# Mutating a minibinder against an Actinomycetes AAA domain-containing protein

The target is an AAA domain-containing protein from Actinomycetes.

Target sequence: MAASEIRPRRAAAQVRAALADTRVVLINGARQAGKSTLVKLVAGDRAVERRDLDRPQDRAAAVADPVGFVDQPGLLVIDEIQRVPELLLAIKVAVDDDPRAGRFLLTGSSRLFGMLAAPDALPGRMETVELWPFSQGELDGGPDGLSTPSSTQVRA

Starting binder sequence: SREEIIAFARRLLREEGDDEDALQFAFFVIVLFPNVSKDFIREAIEQLEKQRGKTKDEEEKEELASMIRILRAQLKSQ

A model of the two together, with the target as the first chain:
């Protein structure tokens, strides 16, 4: 067990736990060099499709056919979900039609998306788990686990 | 609670309605939460239209137009 792998494993464990019982998981992290590593750890060996809405081709495909874009058999990871508002509605419809856990992992860069991560914010459709303490030098297994500073936690 | 989140989003929209984050948050709350009031939806549309009129970024204009269209459709369905 290498020390450098401990931080991604903690974040991945949190995201994986959320995906196990939630249809849609939102990660609020503006720009992280570690997103690809986190997605790999969360996915393990299972098939994962990834789309990045900062890429014009992915954005155009999403706008042209939002329903088809989100109709994926496994885990679909969508970066920068705020770039294509139509996808949010398509995701809502998709999870209403097929409520399996672990369908969507979304990222966005809004500072307010953490408020959607509050435990009771979106019962039934989307629950958000977020926080990514990839903060530099983050070896602090302890204090950062305290949710006291998470003013992003909104009481539902 | 859900009511508290809706109220916060609505208040933030009124106080910081030209802030991209506040607009996106209001949009997400309206789309994802059931039974938000028509007045909140109308307020959000008004602020989105205002921002769409001010921005010079063509991609932002398109994103705002999409949000407005979605919220107008939701307003009709309620």
């Amino acid at each position: 067990m290498a020390a450098s792998e401990i931080r991604p494993r903690r974040a991945a464990a949190q995201v994986r736990a959320a995906l196990a019982d939630t249809r849609v998981v939102l990660i609020n992290g503006a720009r992280q060099a570690g997103k690809s590593t986190l997605v790999k750890l969360v996915a393990g060996d299972r098939a994962v499709e990834r789309r990045d809405l900062d890429r014009p081709q992915d954005r155009a495909a999403a706008v042209a056919d939002p329903v088809g874009f989100v109709d994926q058999p496994g885990l679909l990871v969508i970066d920068e979900i705020q770039r294509v508002p139509e996808l949010l509605l398509a995701i809502k419809v998709a999870v209403d039609d097929d409520p399996r856990a672990g369908r969507f992992l979304l990222t966005g860069s809004s500072r307010l998306f953490g408020m959607l991560a509050a435990p009771d914010a979106l019962p039934g459709r989307m629950e958000t788990v977020e926080l990514w303490p990839f903060s530099q030098g983050e070896l602090d297994g302890g204090p950062d686990g305290l949710s006291t500073p998470s003013s992003t936690q909104v009481r539902a | 609670s859900r009511e508290e989140i809706i109220a916060f989003a609505r208040r933030l929209l009124r106080e910081e309605g030209d802030d991209e984050d506040a607009l996106q948050f209001a949009f997400f709350v309206i789309v994802l939460f059931p039974n938000v009031s028509k007045d909140f939806i109308r307020e959000a549309i008004e602020q989105l239209e205002k921002q769409r009129g001010k921005t010079k970024d063509e991609e932002e204009k398109e994103e705002l137009a999409s949000m407005i269209r979605i919220l107008r459709a939701q307003l009709k369905s309620q």

All structures and binding changes here are a computational model's predictions, not measurements.

1. Problem: The binder's E63, in helix 4, forms a salt bridge with target R83. What does E63D do? Solution: The predicted effect is negative, and the starting design remains the running best. The mutant has no reliable placement on the target; perhaps aspartate, one carbon shorter, reaches R83 poorly.

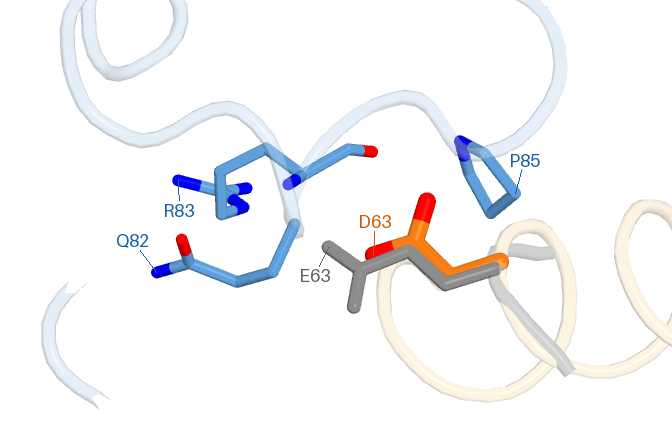
E63D overlaid on the earlier pose near target Q82, R83 and P85, with the old side chain gray, the new one orange and target residues blue. Dashes in these pictures mark polar contacts in a single prediction; the text counts only contacts that most of the models share.

2. Problem: In helix 2, binder D21 hydrogen-bonds to target S110, pairs with R111 and touches L112. How does D21E fare? Solution: The calculation disfavors it and finds no convincing binding arrangement. The charge is unchanged, so the added length is the likely trouble.

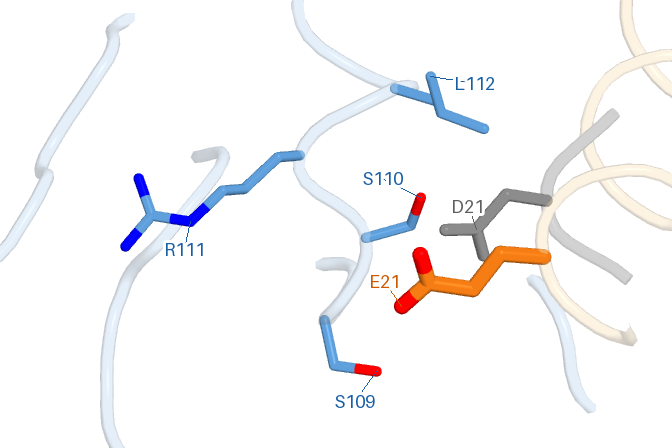
D21E beside target S109, S110, R111 and L112.

3. Problem: Binder Q24, in helix 2, rests against target Q82. What happens with Q24G? Solution: This mutant is disfavored, and its position on the target is uncertain. Glycine removes the side chain and tends to loosen helices, either of which could matter.

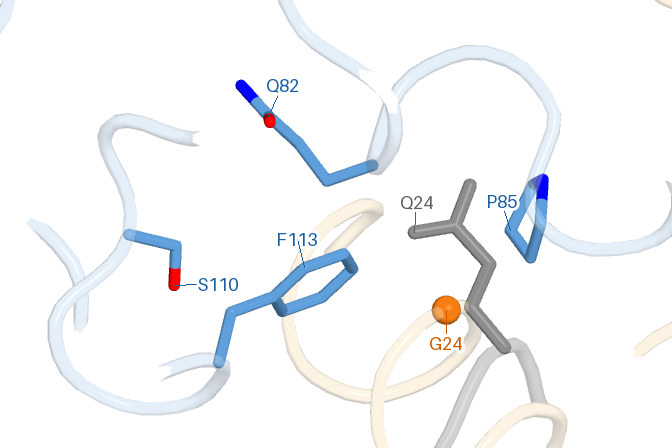
Q24G with target Q82, P85, S110 and F113.

4. Problem: Binder F27, in helix 2, touches target P85, while F33, in the following loop, lies against target A121 and L122. What do F27Y and F33A do together? Solution: The predicted effect is strongly positive, and this becomes the running best. Y27 keeps the P85 contact, hydrogen-bonds to its backbone and reaches target L88, while A33 only grazes target L122 and R125. This mutant alone cannot show which mutation helps.

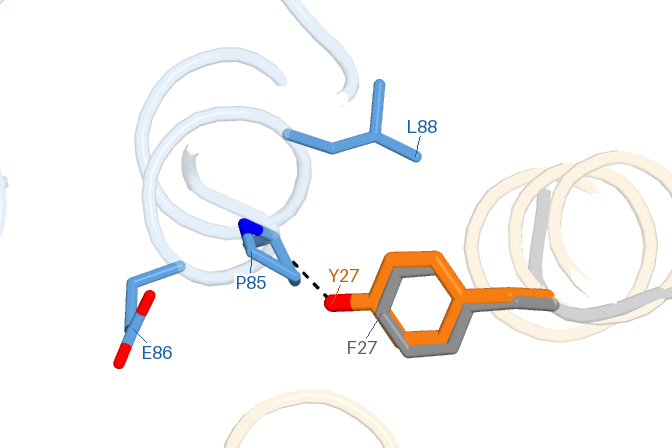
F27Y near target P85, E86 and L88.

5. Problem: Binder R2, in helix 1, brushes target D120, A121 and G124. Does R2A matter? Solution: It is favored by the calculation and joins the running best. A2 hardly meets the target, but other binder contacts shift. L12 gains target M115, Q24 gains target L112, and F28 loses target I81. D21 trades its salt bridge to target R111 for a hydrogen bond to S109. The contacts at position 2 do not explain the gain.

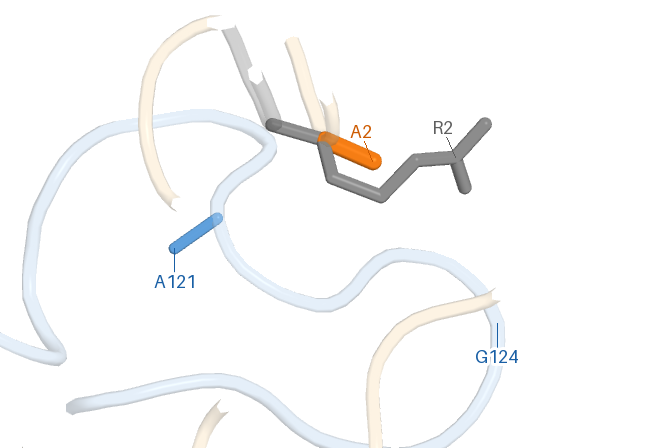
R2A beside target A121 and G124.

6. Problem: Binder M67, in helix 4, leans on target P85. What comes of M67L? Solution: The calculation strongly disfavors it, yielding no dependable pose. Branched leucine may fit poorly where flexible methionine sits.

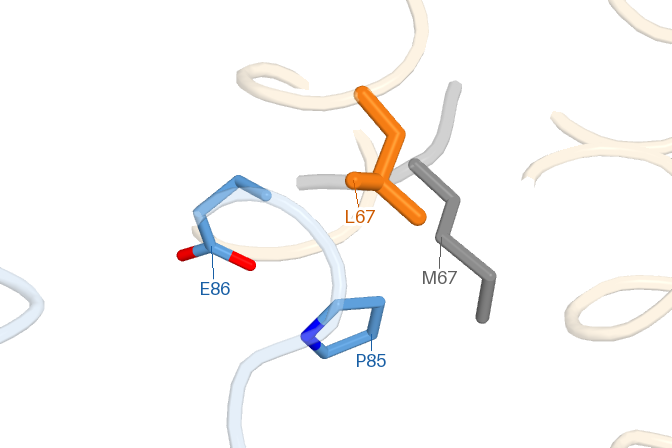
M67L with target P85 and E86.

7. Problem: Binder L32, in helix 2, nestles among target L88, K92, L122 and M126 and makes a backbone hydrogen bond with R125. How does L32K do? Solution: The predicted effect is strongly negative. No trustworthy complex emerges, probably because burying a charge in this largely hydrophobic patch, near target K92 and R125, is costly.

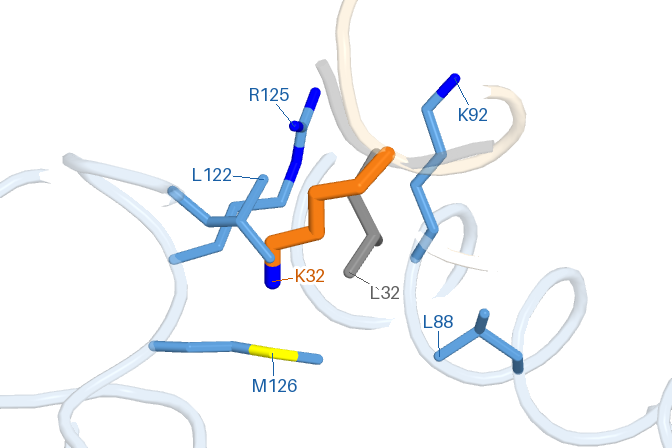
L32K overlaid on the earlier pose among target L88, K92, L122, R125 and M126.

8. Problem: Binder Y27 touches target P85 and L88 and hydrogen-bonds to the P85 backbone. What does the reversion Y27F do? Solution: The prediction is essentially unchanged, and Y27 stays. F27 touches both residues without the hydrogen bond, which suggests that F33A supplies most of the gain in mutant 4.

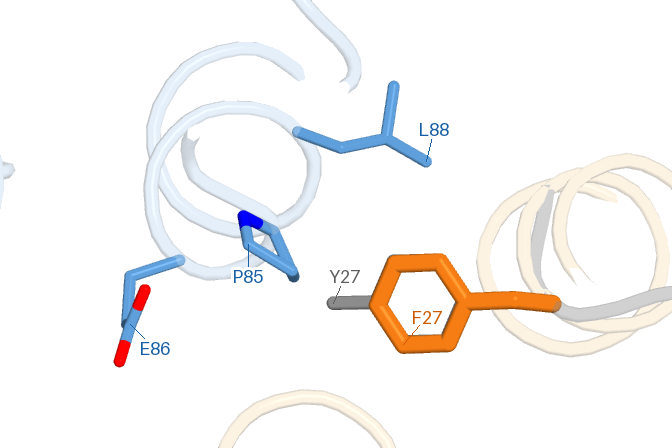
Y27F near target P85, E86 and L88.

9. Problem: Binder D19, in the loop before helix 2, forms a salt bridge with target R111. What follows from D19W? Solution: The mutant is heavily disfavored and cannot be placed with confidence. Lost charge pairing or tryptophan's bulk could be responsible.

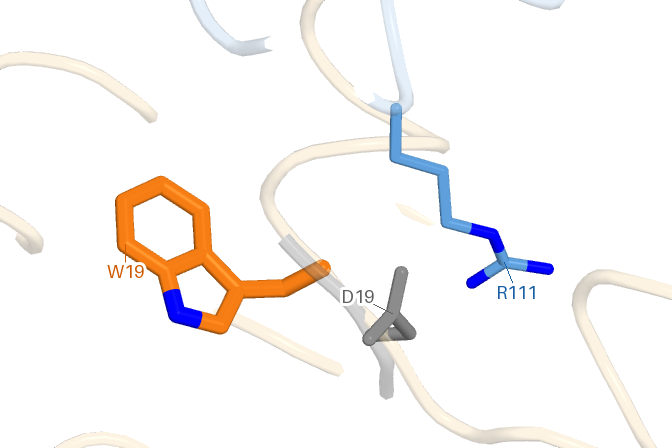
D19W beside target R111.

10. Problem: Binder F8, in helix 1, sits against target M115. How does F8R fare? Solution: The predicted effect is positive, making this the running best. R8 hydrogen-bonds to the M115 backbone and forms a salt bridge with target D120, while binder E4 and I5 gain contact with target D120 and L122, respectively. Arginine seems to use polar partners that phenylalanine cannot.

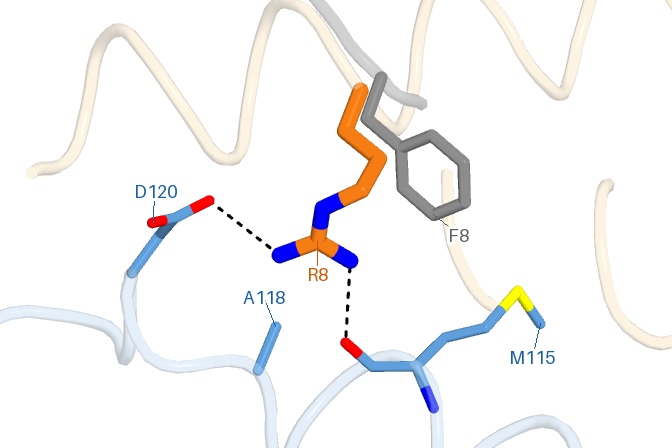
F8R with target M115, A118 and D120.

11. Problem: In the running best, helix 2's F28 contacts target I81, L88, L112 and L116. What does F28I do? Solution: It is strongly disfavored. I28 keeps all but I81; binder V31 loses target L89, and binder D21 gains target M115. The smaller side chain probably underfills this hydrophobic pocket.

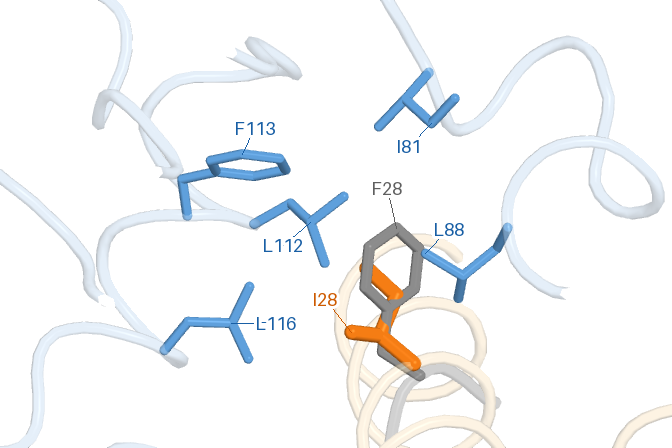
F28I among target I81, L88, L112, F113 and L116.

12. Problem: Binder Q24 now touches target Q82 and L112. What about Q24I? Solution: The predicted effect is negative. I24 has the same partners, so the contacts offer no explanation. Isoleucine and glycine both suit helices less well than glutamine, which might contribute.

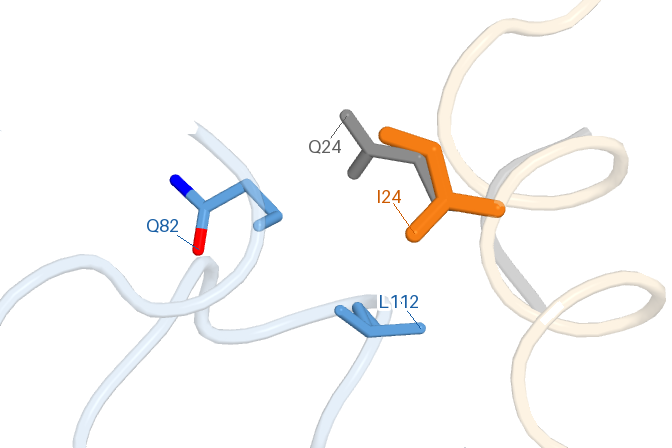
Q24I beside target Q82 and L112.

13. Problem: Binder Y27 still contacts target L88 and hydrogen-bonds to the P85 backbone. What does Y27F do with binder R8 present? Solution: The predicted effect is neutral, and the running best keeps Y27. The ring still meets P85 and L88, and binder I70 gains contact with P85. The hydroxyl appears dispensable.

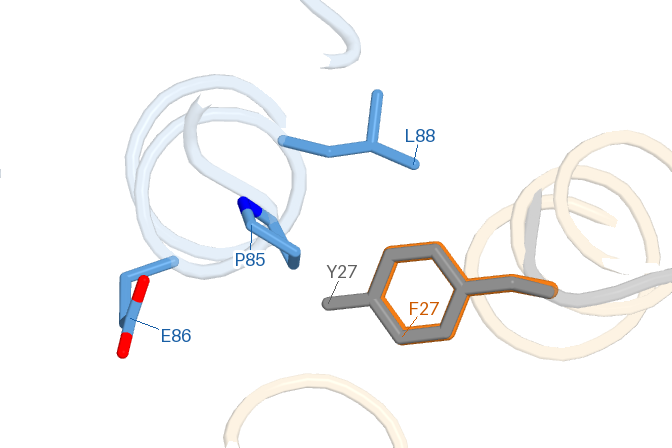
Y27F with target P85, E86 and L88.

14. Problem: Binder Y27 and M67 both touch target P85. How does Y27F combine with M67A? Solution: The calculation strongly disfavors the pair. Both new residues still reach P85, as does binder I70, while binder I5 loses target L122. Since Y27F alone is neutral, M67A is the likely cause. With leucine also disfavored, methionine's particular length and shape seem to matter.

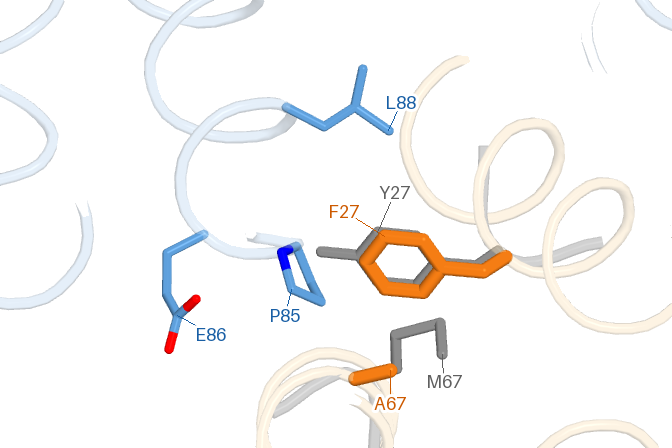
Y27F and M67A near target P85, E86 and L88.

15. Problem: Binder D19 pairs its charge with target R111. What happens with D19E? Solution: The predicted effect is strongly negative, with no reliable pose. Charge alone is evidently insufficient; the loop may need aspartate's short geometry, which tryptophan also lacks.

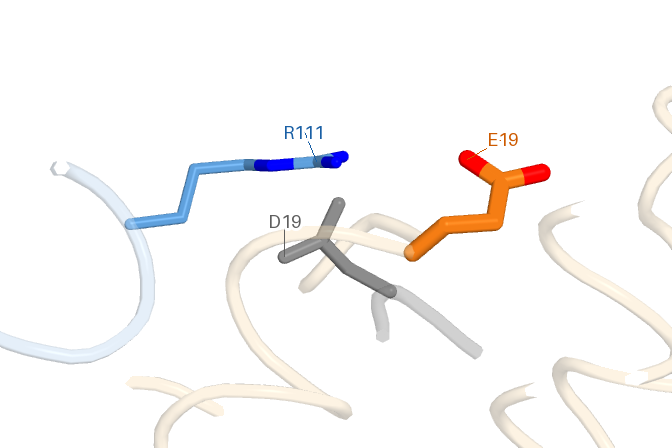
D19E beside target R111.

16. Problem: In helix 4, binder E59 forms salt bridges with target R59 and R83, and binder I70 touches target E86. What do E59Q and I70R do together? Solution: They are heavily disfavored. R70 forms a salt bridge with E86, but Q59 has no stable contact and the binder shifts. Its F28 and V31 gain neighbors, while its E4 and I5 lose target D120 and L122, respectively. The rearrangement may outweigh the new bridge, though this mutant cannot assign blame.

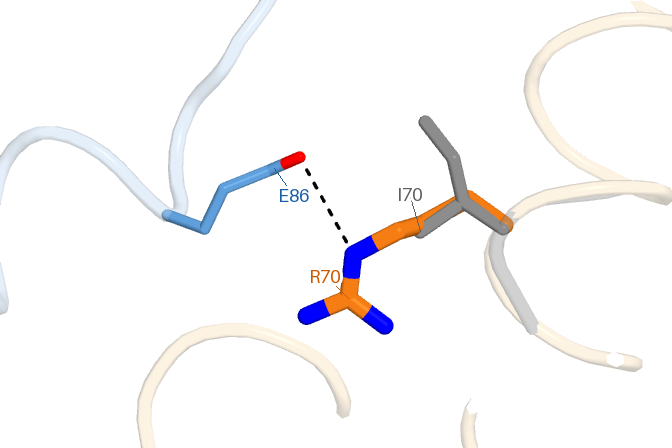
I70R near target E86, with the old binder overlaid on the new pose.

17. Problem: Binder S66, in helix 4, touches target P85 and hydrogen-bonds to E86. How does S66A do? Solution: The prediction hardly moves, and S66 stays. A66 keeps P85 but loses the hydrogen bond, and binder E4 and I5 lose some packing. Those interactions apparently add little.

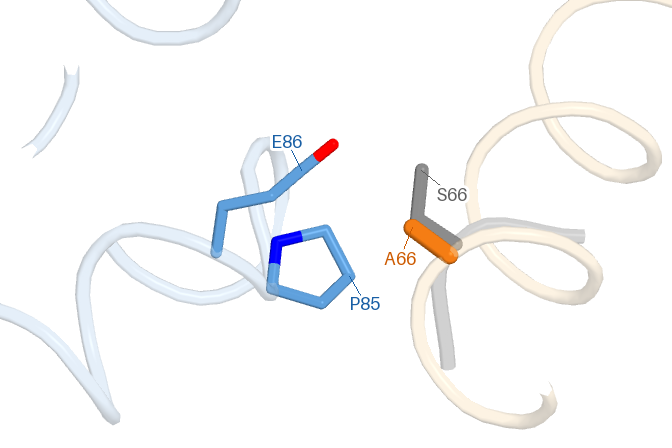
S66A with target P85 and E86.

18. Problem: In helix 2, binder F25 covers target L112, M115 and L116, next to binder F28 in the pocket lined by target I81. What comes of F25V with F28Y? Solution: The predicted effect is negative. V25 loses L116, Y28 loses I81, and helix 1 loses some packing. A poorer hydrophobic fit is plausible, but neither mutation is isolated.

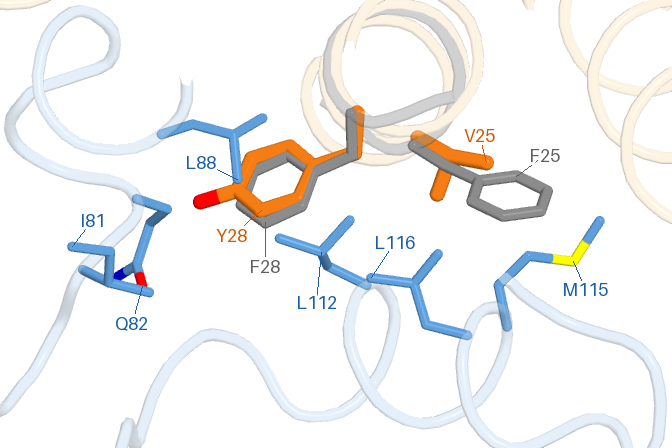
F28Y and F25V among target I81, Q82, L88, L112, M115 and L116.

19. Problem: Binder E59 pairs with target R59 and R83. What does E59Q do alone? Solution: The calculation is indifferent, and E59 stays. Q59 touches target R59 without the salt bridges, and binder E4 loses its packing against target D120. The bridges seem dispensable, pointing to I70R, alone or in combination, as the trouble in mutant 16.

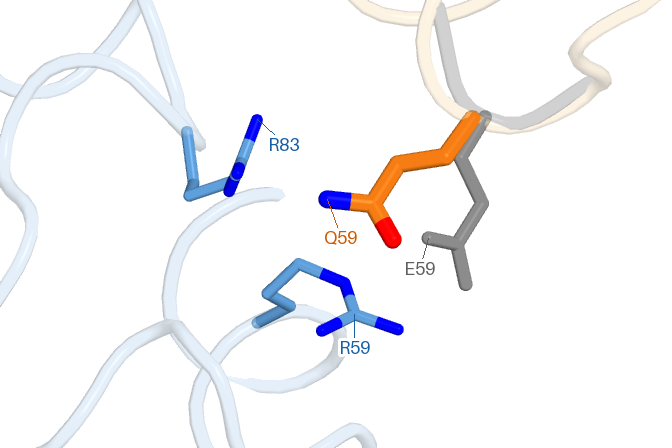
E59Q beside target R59 and R83.

The overall best is mutant 10, which carries R2A, F8R, F27Y and F33A. The calculation strongly favors it over the start and predicts its interface with confidence.

Final binder sequence: SAEEIIARARRLLREEGDDEDALQFAYFVIVLAPNVSKDFIREAIEQLEKQRGKTKDEEEKEELASMIRILRAQLKSQ

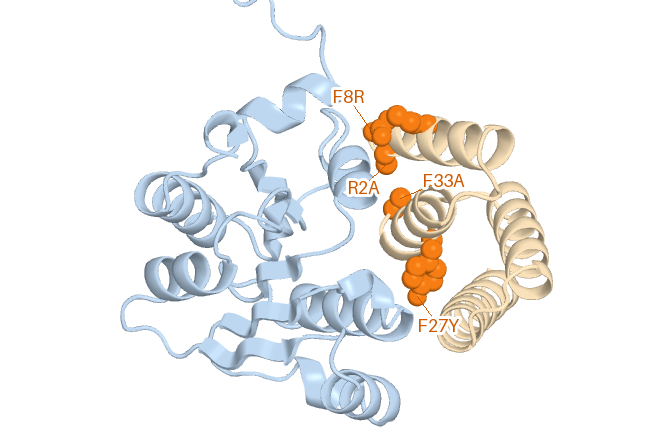
The final complex, with the target pale blue, the binder pale orange and the side chains that differ from the start as orange spheres.

So what does this target want? The predictions favor a hydrophobic face on binder helix 2, with F25, F28 and L32 covering the patch around target I81, L88, L112, L116 and L122. Near target P85, they favor methionine at binder position 67 and accept either tyrosine or phenylalanine at 27.

Around that core, they favor binder D19 and D21 near target R111, binder Q24 against target Q82, binder E63 paired with target R83, and binder R8 reaching target D120. Alanine is preferred at binder position 2 and, by inference, at 33. The binder's E59 charge and S66 hydroxyl each appear optional.

The calculation argues against lysine at binder position 32, a smaller side chain at 28, glycine or isoleucine at 24, and probably arginine at 70. It also disfavors swapping aspartate and glutamate at 19, 21 and 63, where side-chain length seems to matter even when the charge is kept.